The target is L-rhamnose mutarotase from Paenibacillaceae: MAALKPDRAEEYERLHAEQPAEIAAQLRDKGFVHLDIYRSGLTLIMAWDVDPDREIEGRIVREEAEREWELRTGDCFAESWKEIPLIYKLDDHIHKAAELEVEEWGGVRED

The starting binder is a nanobody of 113 residues: QVQLQESGGGLVQAGGSLRLSCAASGNIFRILDMGWYRQAPGKEREFVAAISSKGRTDYADSVKGRFTISRDNAKNTVYLQMNSLKPEDTAVYYCASFPFPYWGQGTQVTVSS

In silico complex, binder last:
């Protein structure tokens, strides 16, 4: 979770809408399966998943585009990213659902 | 709230040395690329040094040969050894990470002539 400066919120969105291909490639090469950023007012939520087996070894740190990206996005924050607790993950429970049959007309469901 | 914590700043005479530390909380440090940036009063924040998750380094031309970045994955810490300090090195120094864009709060370095 992060907080944006009020006068930088539109710039933050513009930067991500125009994200350089080099930044996207770095995220992929670090093993990201997905990375999503949600905005509500000045609040940002990031959700991501990483597979360490997808990381490409030997990637050299940074080109000018990466440095510029870090500087410009960093300038938009009133409060930098902090970790927030994950309280529910469906995949931790899906094995329980495998014992329930899905019926066309709602066997165990009341819809 | 603090994901990156800088320390080791202070006042030093020109020609002196300082070592900055950046401690990361959490279990993701090993996959992060880490960097140091600085901002002098009235200037834009600028790149100083970076170290990859695999230990490869890069430096701004203005600090090559004087500054050394290193990392200790066992301690989740990045270091900046600053030698032969000059008055133009005076700035707030920030630790930052990639691809997770964490930023520290900064530590002041002041180099007196």

The site combines helical, strand and loop residues. The nanobody's CDR3 lies against the target's hydrophobic I23, L27, F32, M46, W48 and W81, CDR1 and CDR2 reach charged residues such as K30 and E55, and the framework meets the helix bearing R67, E70 and L71. Numbering is sequential along each chain, not by an antibody scheme. All structures and binding effects here are computed, and none are measured. Each trial is compared with the baseline, the best design up to that point.

The first trial changes S to F at position 52, in CDR2, where serine rests against the target's V61. Predicted binding is stronger, and F52 enters the baseline. The ring covers both V61 and E63, probably burying surface that serine leaves open. The binder's S53 also gains a hydrogen bond to the target's R59, while its Y37 loses one to E70.

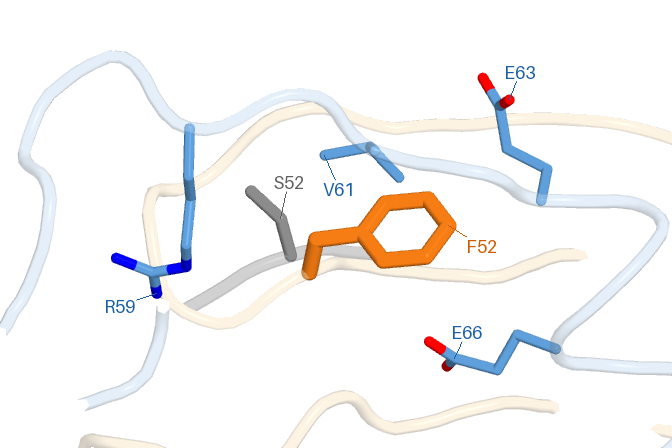
S to F at position 52 beside V61 and E63, with the old side chain gray, the new one orange and target residues blue. These views use one predicted model apiece and draw its polar contacts as dashes; only those that persist from model to model count as bonds in the text.

In CDR1, D33 forms a salt bridge with the target's K30, although it also sits near the like charge of E66. Changing D to H at position 33 makes the design far less likely to bind, by the model. No reliable pose emerges, suggesting that the pairing with lysine matters more than the nearby repulsion.

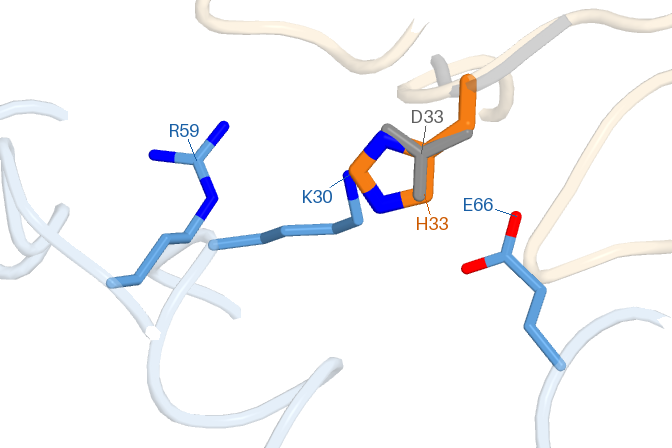
D to H at position 33, overlaid on the baseline pose near target K30 and E66.

Next comes R to S at position 56, replacing a CDR2 arginine that pairs with the target's E63. The variant ranks better and becomes the baseline. Serine makes no lasting target contact, so the contacts leave the gain largely unexplained. An exposed salt bridge may not repay the cost of immobilizing a long side chain.

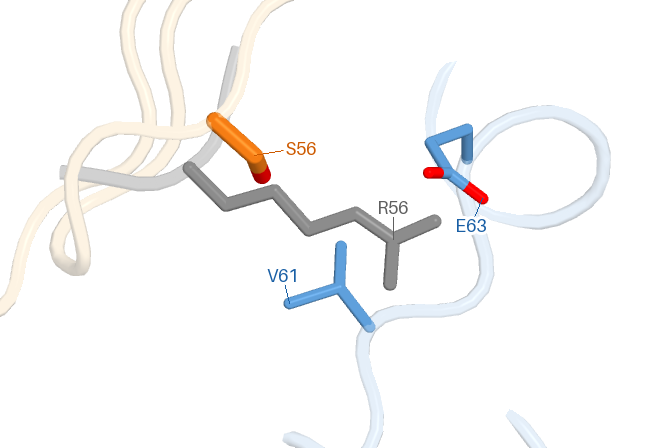
R to S at position 56, with target V61 and E63.

The binder's F52 now lies across the target's V61, E63 and E66. Reverting F to S at position 52 weakens predicted binding. The binder shifts, and serine only grazes the target's E55 and R59, which suggests that the ring helps set the orientation.

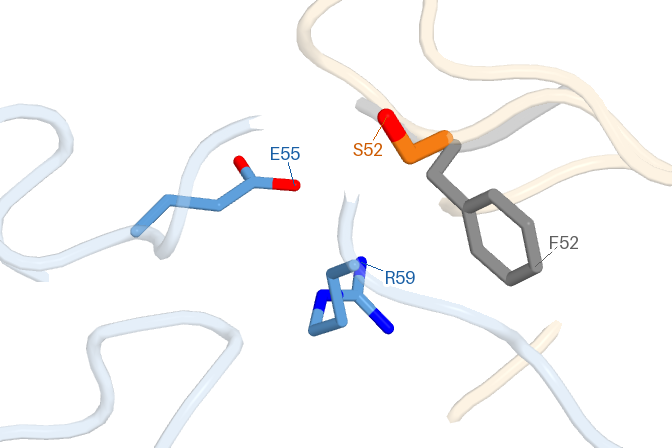
F to S at position 52 near target E55 and R59, with the baseline binder overlaid on the new pose.

F to W at position 52 puts a larger ring in place of the one covering those same residues. This design scores below the baseline. Tryptophan keeps V61 and E63 and donates a hydrogen bond to E66, but the binder's I31 and K54 lose contacts with the target's F32 and E57. The extra bulk may disturb the neighboring fit.

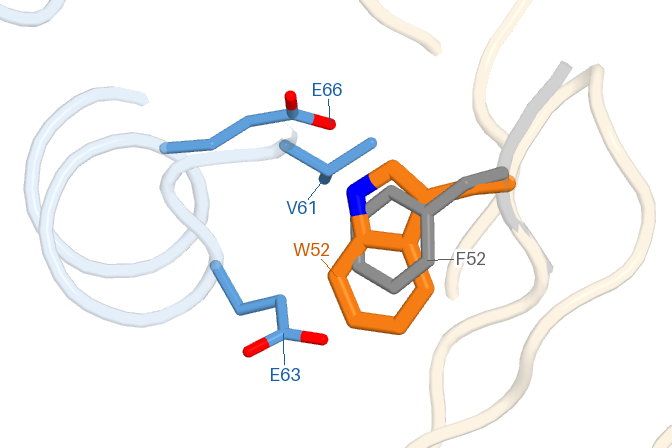
F to W at position 52, against target V61, E63 and E66.

Further along CDR2, D58 touches the target's E63 and forms a salt bridge with R67. With D to H at position 58, the design ranks far worse. The model cannot place it reliably, perhaps because histidine offers arginine no negative charge.

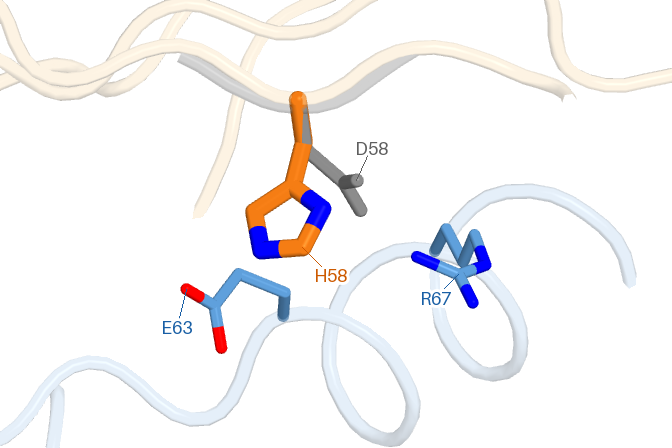
D to H at position 58, overlaid on the baseline pose near target E63 and R67.

D to A at position 58 replaces that same partner of R67 with a methyl group. Binding is again much less likely, by the model, and the pose is uncertain. Since small and large replacements fare alike, the missing carboxylate is a likelier cause than crowding.

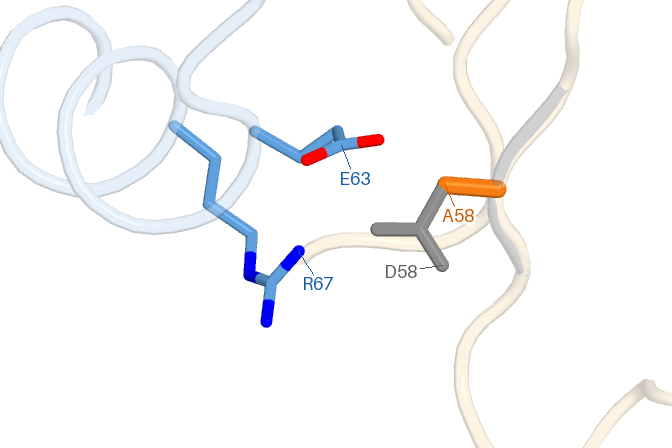
D to A at position 58, overlaid on the baseline pose beside target E63 and R67.

In CDR3, F98 nestles among the target's I23, Q26, L27, K30, E66, W69 and E70. The substitution F to H at position 98 is predicted to destabilize the complex greatly. No dependable pose remains. A smaller, polar ring probably suits this pocket poorly, as even its charged residues can present nonpolar stems.

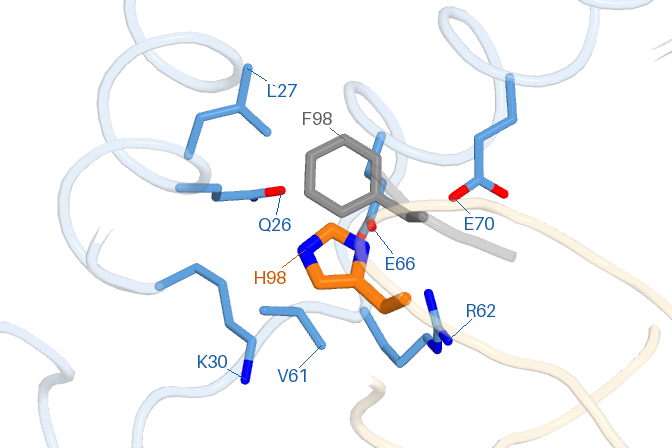
F to H at position 98, among target Q26, L27, K30 and E70.

Nearby, the binder's F100 contacts the target's F32, M46 and W48. Changing F to Y at position 100 gives weaker predicted binding. Tyrosine touches L35 and M46 but leaves F32 and W48, as though the added hydroxyl forces the ring to move in a tight, nonpolar space.

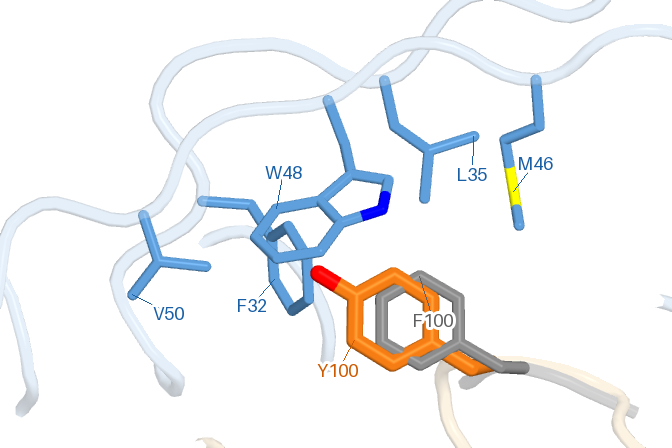
F to Y at position 100, with target F32, L35, M46 and W48.

F to Y at position 98 adds a hydroxyl to the ring enclosed by the target's I23, L27 and W69. The variant scores far below the baseline, with no settled pose. The pocket may lack either room or a hydrogen-bond partner for that group.

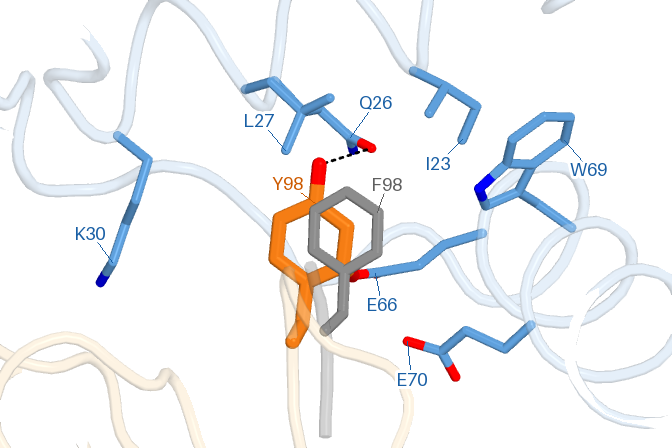
F to Y at position 98, amid target I23, L27 and W69.

The binder's K54, in CDR2, pairs with the target's E55 and touches E57 and the like-charged R59. Reversing its charge, K to D at position 54, leaves the ranking about unchanged, and the baseline keeps lysine. Aspartate merely brushes V61. Attraction and repulsion may roughly cancel beside this mixed-charge loop.

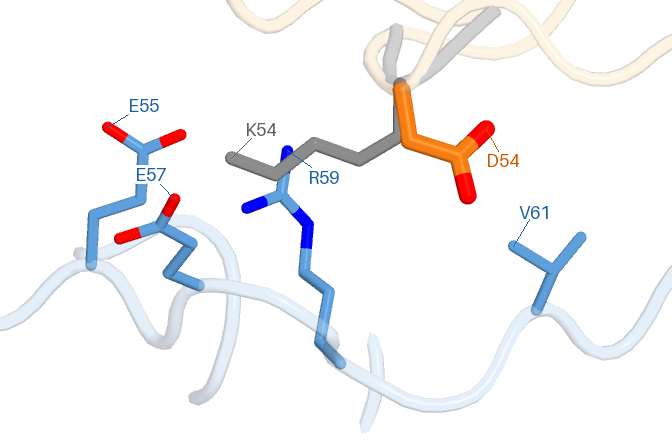
K to D at position 54, near target E55, E57, R59 and V61.

P to W at position 101 replaces a CDR3 proline resting on the target's F77 and W81. Predicted binding is far weaker, and the model finds no convincing arrangement. Tryptophan may be too large, and it also removes proline's restraint on the backbone.

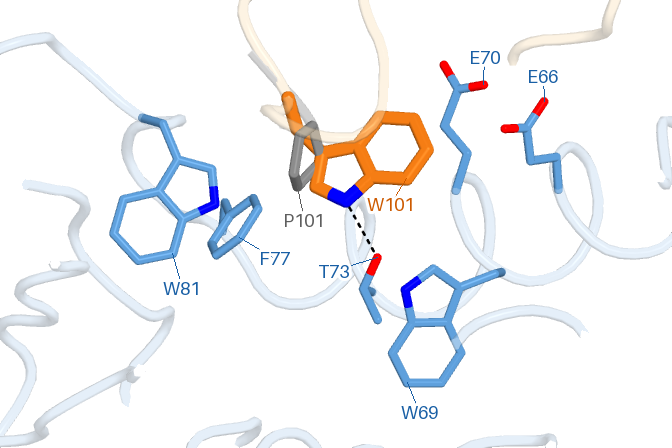
P to W at position 101, with target W69, F77 and W81.

Another trial changes F to M at position 98, exchanging the ring that meets the target's I23, L27 and W69 for a flexible chain. It ranks far worse and yields no trustworthy pose. Taken with histidine and tyrosine, this suggests that the pocket needs both a nonpolar surface and phenylalanine's shape.

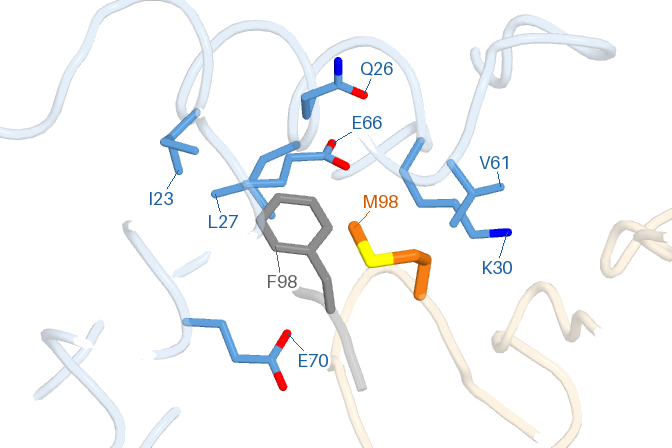
F to M at position 98, beside target I23, L27 and K30.

The binder's S97, early in CDR3, only skims the target's E70. After S to G at position 97, the design scores below the baseline. Glycine skims E70 too, but the binder's S53 loses its hydrogen bond to the target's K30. The local contacts explain little, though glycine could loosen the loop.

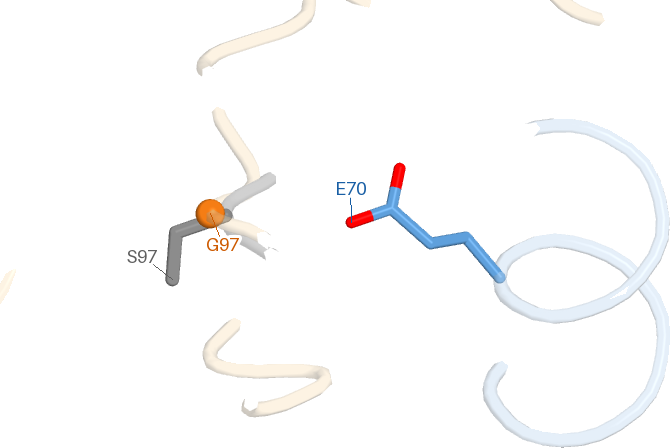
S to G at position 97, next to target E70.

S to N at position 97 enlarges that lightly touching side chain. The model rates binding as far less likely and leaves the pose unresolved. Both results would fit a role for serine in shaping CDR3, with little space to spare.

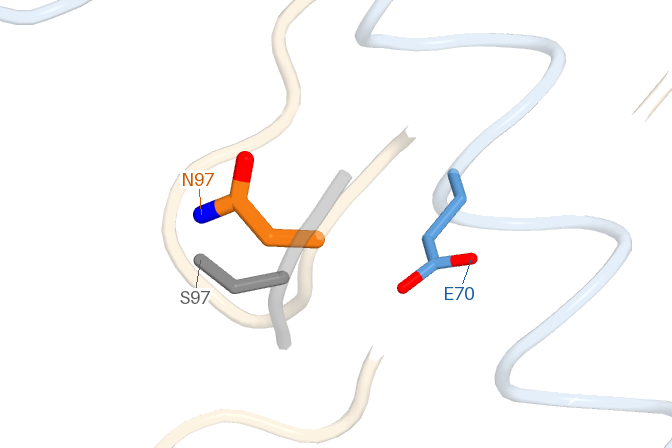
S to N at position 97, shown with target E70.

In CDR1, I31 touches the target's F32 and V50, and its backbone hydrogen-bonds to K30. I to R at position 31 ranks about level with the baseline and is not kept. Arginine trades those contacts for a salt bridge to the target's E55, while the binder's R30 loses its own bridge to E55. One arginine seems simply to stand in for the other.

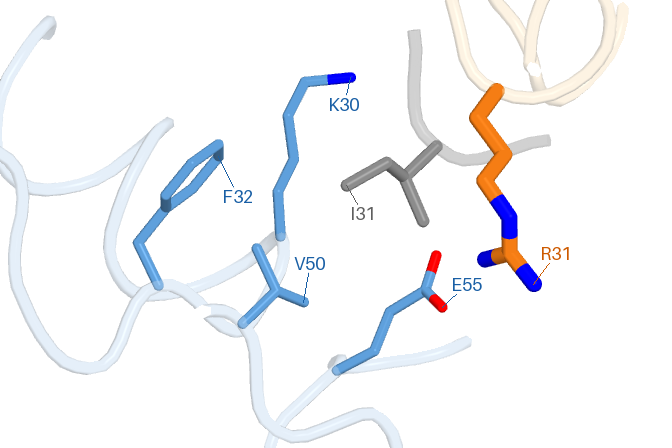
I to R at position 31, with target K30, F32, V50 and E55.

F to V at position 100 shrinks the side chain lying against the target's F32, M46 and W48. Predicted binding is far stronger, and V100 joins the baseline. Valine retains F32 and W48, while the binder's P99 gains the target's K30 and its P101 moves from F77 to M46. Given the tyrosine result, a compact nonpolar group probably lets the loop seat more comfortably than a ring does.

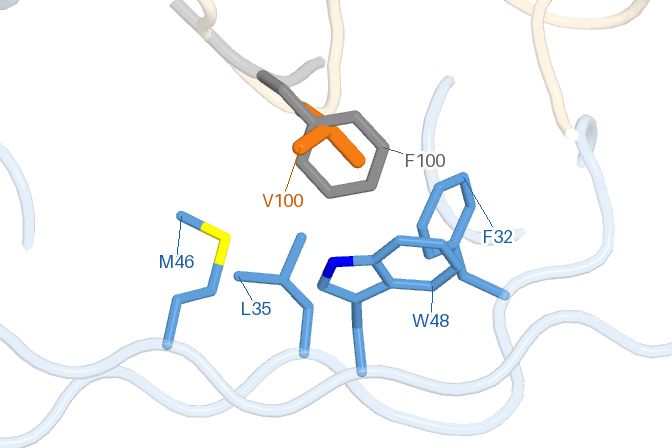
F to V at position 100, among target F32, L35, M46 and W48.

With the binder's P101 now on the target's M46 and W81, the next substitution is P to Y at position 101. It is predicted to destabilize the complex greatly. Tyrosine turns to the target's W69 and E70, hydrogen-bonding to W69. That bond apparently cannot make up for losing proline's compact fit and rigidity, consistent with the tryptophan result.

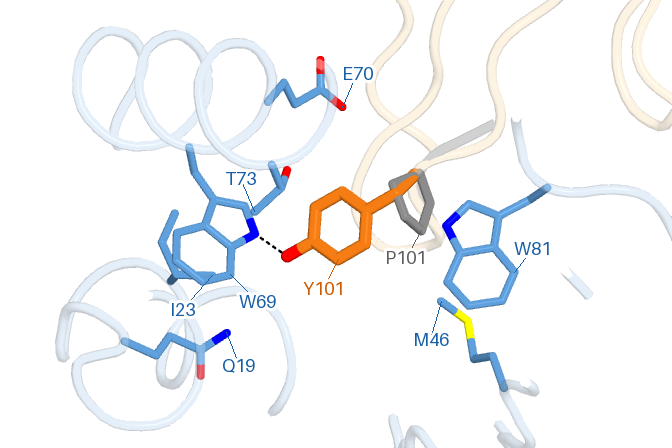
P to Y at position 101, with target M46, W69, E70 and W81.

The best design overall carries S to F at position 52, R to S at position 56 and F to V at position 100. It ranks far better than the start, and its interface is predicted with confidence.

Its sequence is: QVQLQESGGGLVQAGGSLRLSCAASGNIFRILDMGWYRQAPGKEREFVAAIFSKGSTDYADSVKGRFTISRDNAKNTVYLQMNSLKPEDTAVYYCASFPVPYWGQGTQVTVSS

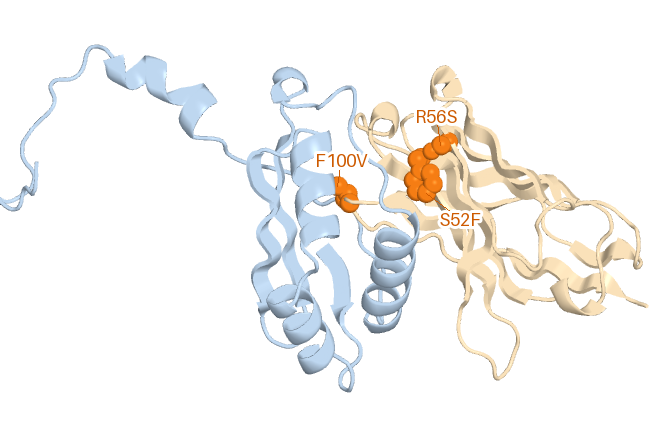
The final complex, with the target pale blue, the binder pale orange and the side chains that differ from the start as orange spheres.

For this target, the predictions favor a closely fitted, nonpolar CDR3: phenylalanine at binder position 98 against the target's I23 and W69, valine at 100 against F32 and W48, and proline at 101 against M46 and W81, with serine kept at 97. Around this core they favor phenylalanine at binder position 52 over the target's V61, and aspartates at 33 and 58 to pair with its K30 and R67. Serine is preferred to arginine at binder position 56, while 31 and 54 tolerate the charge changes tried. The models argue against removing either aspartate, altering the ring at 98, placing aromatic bulk at 100 or 101, or giving up a good fit for an extra hydrogen bond.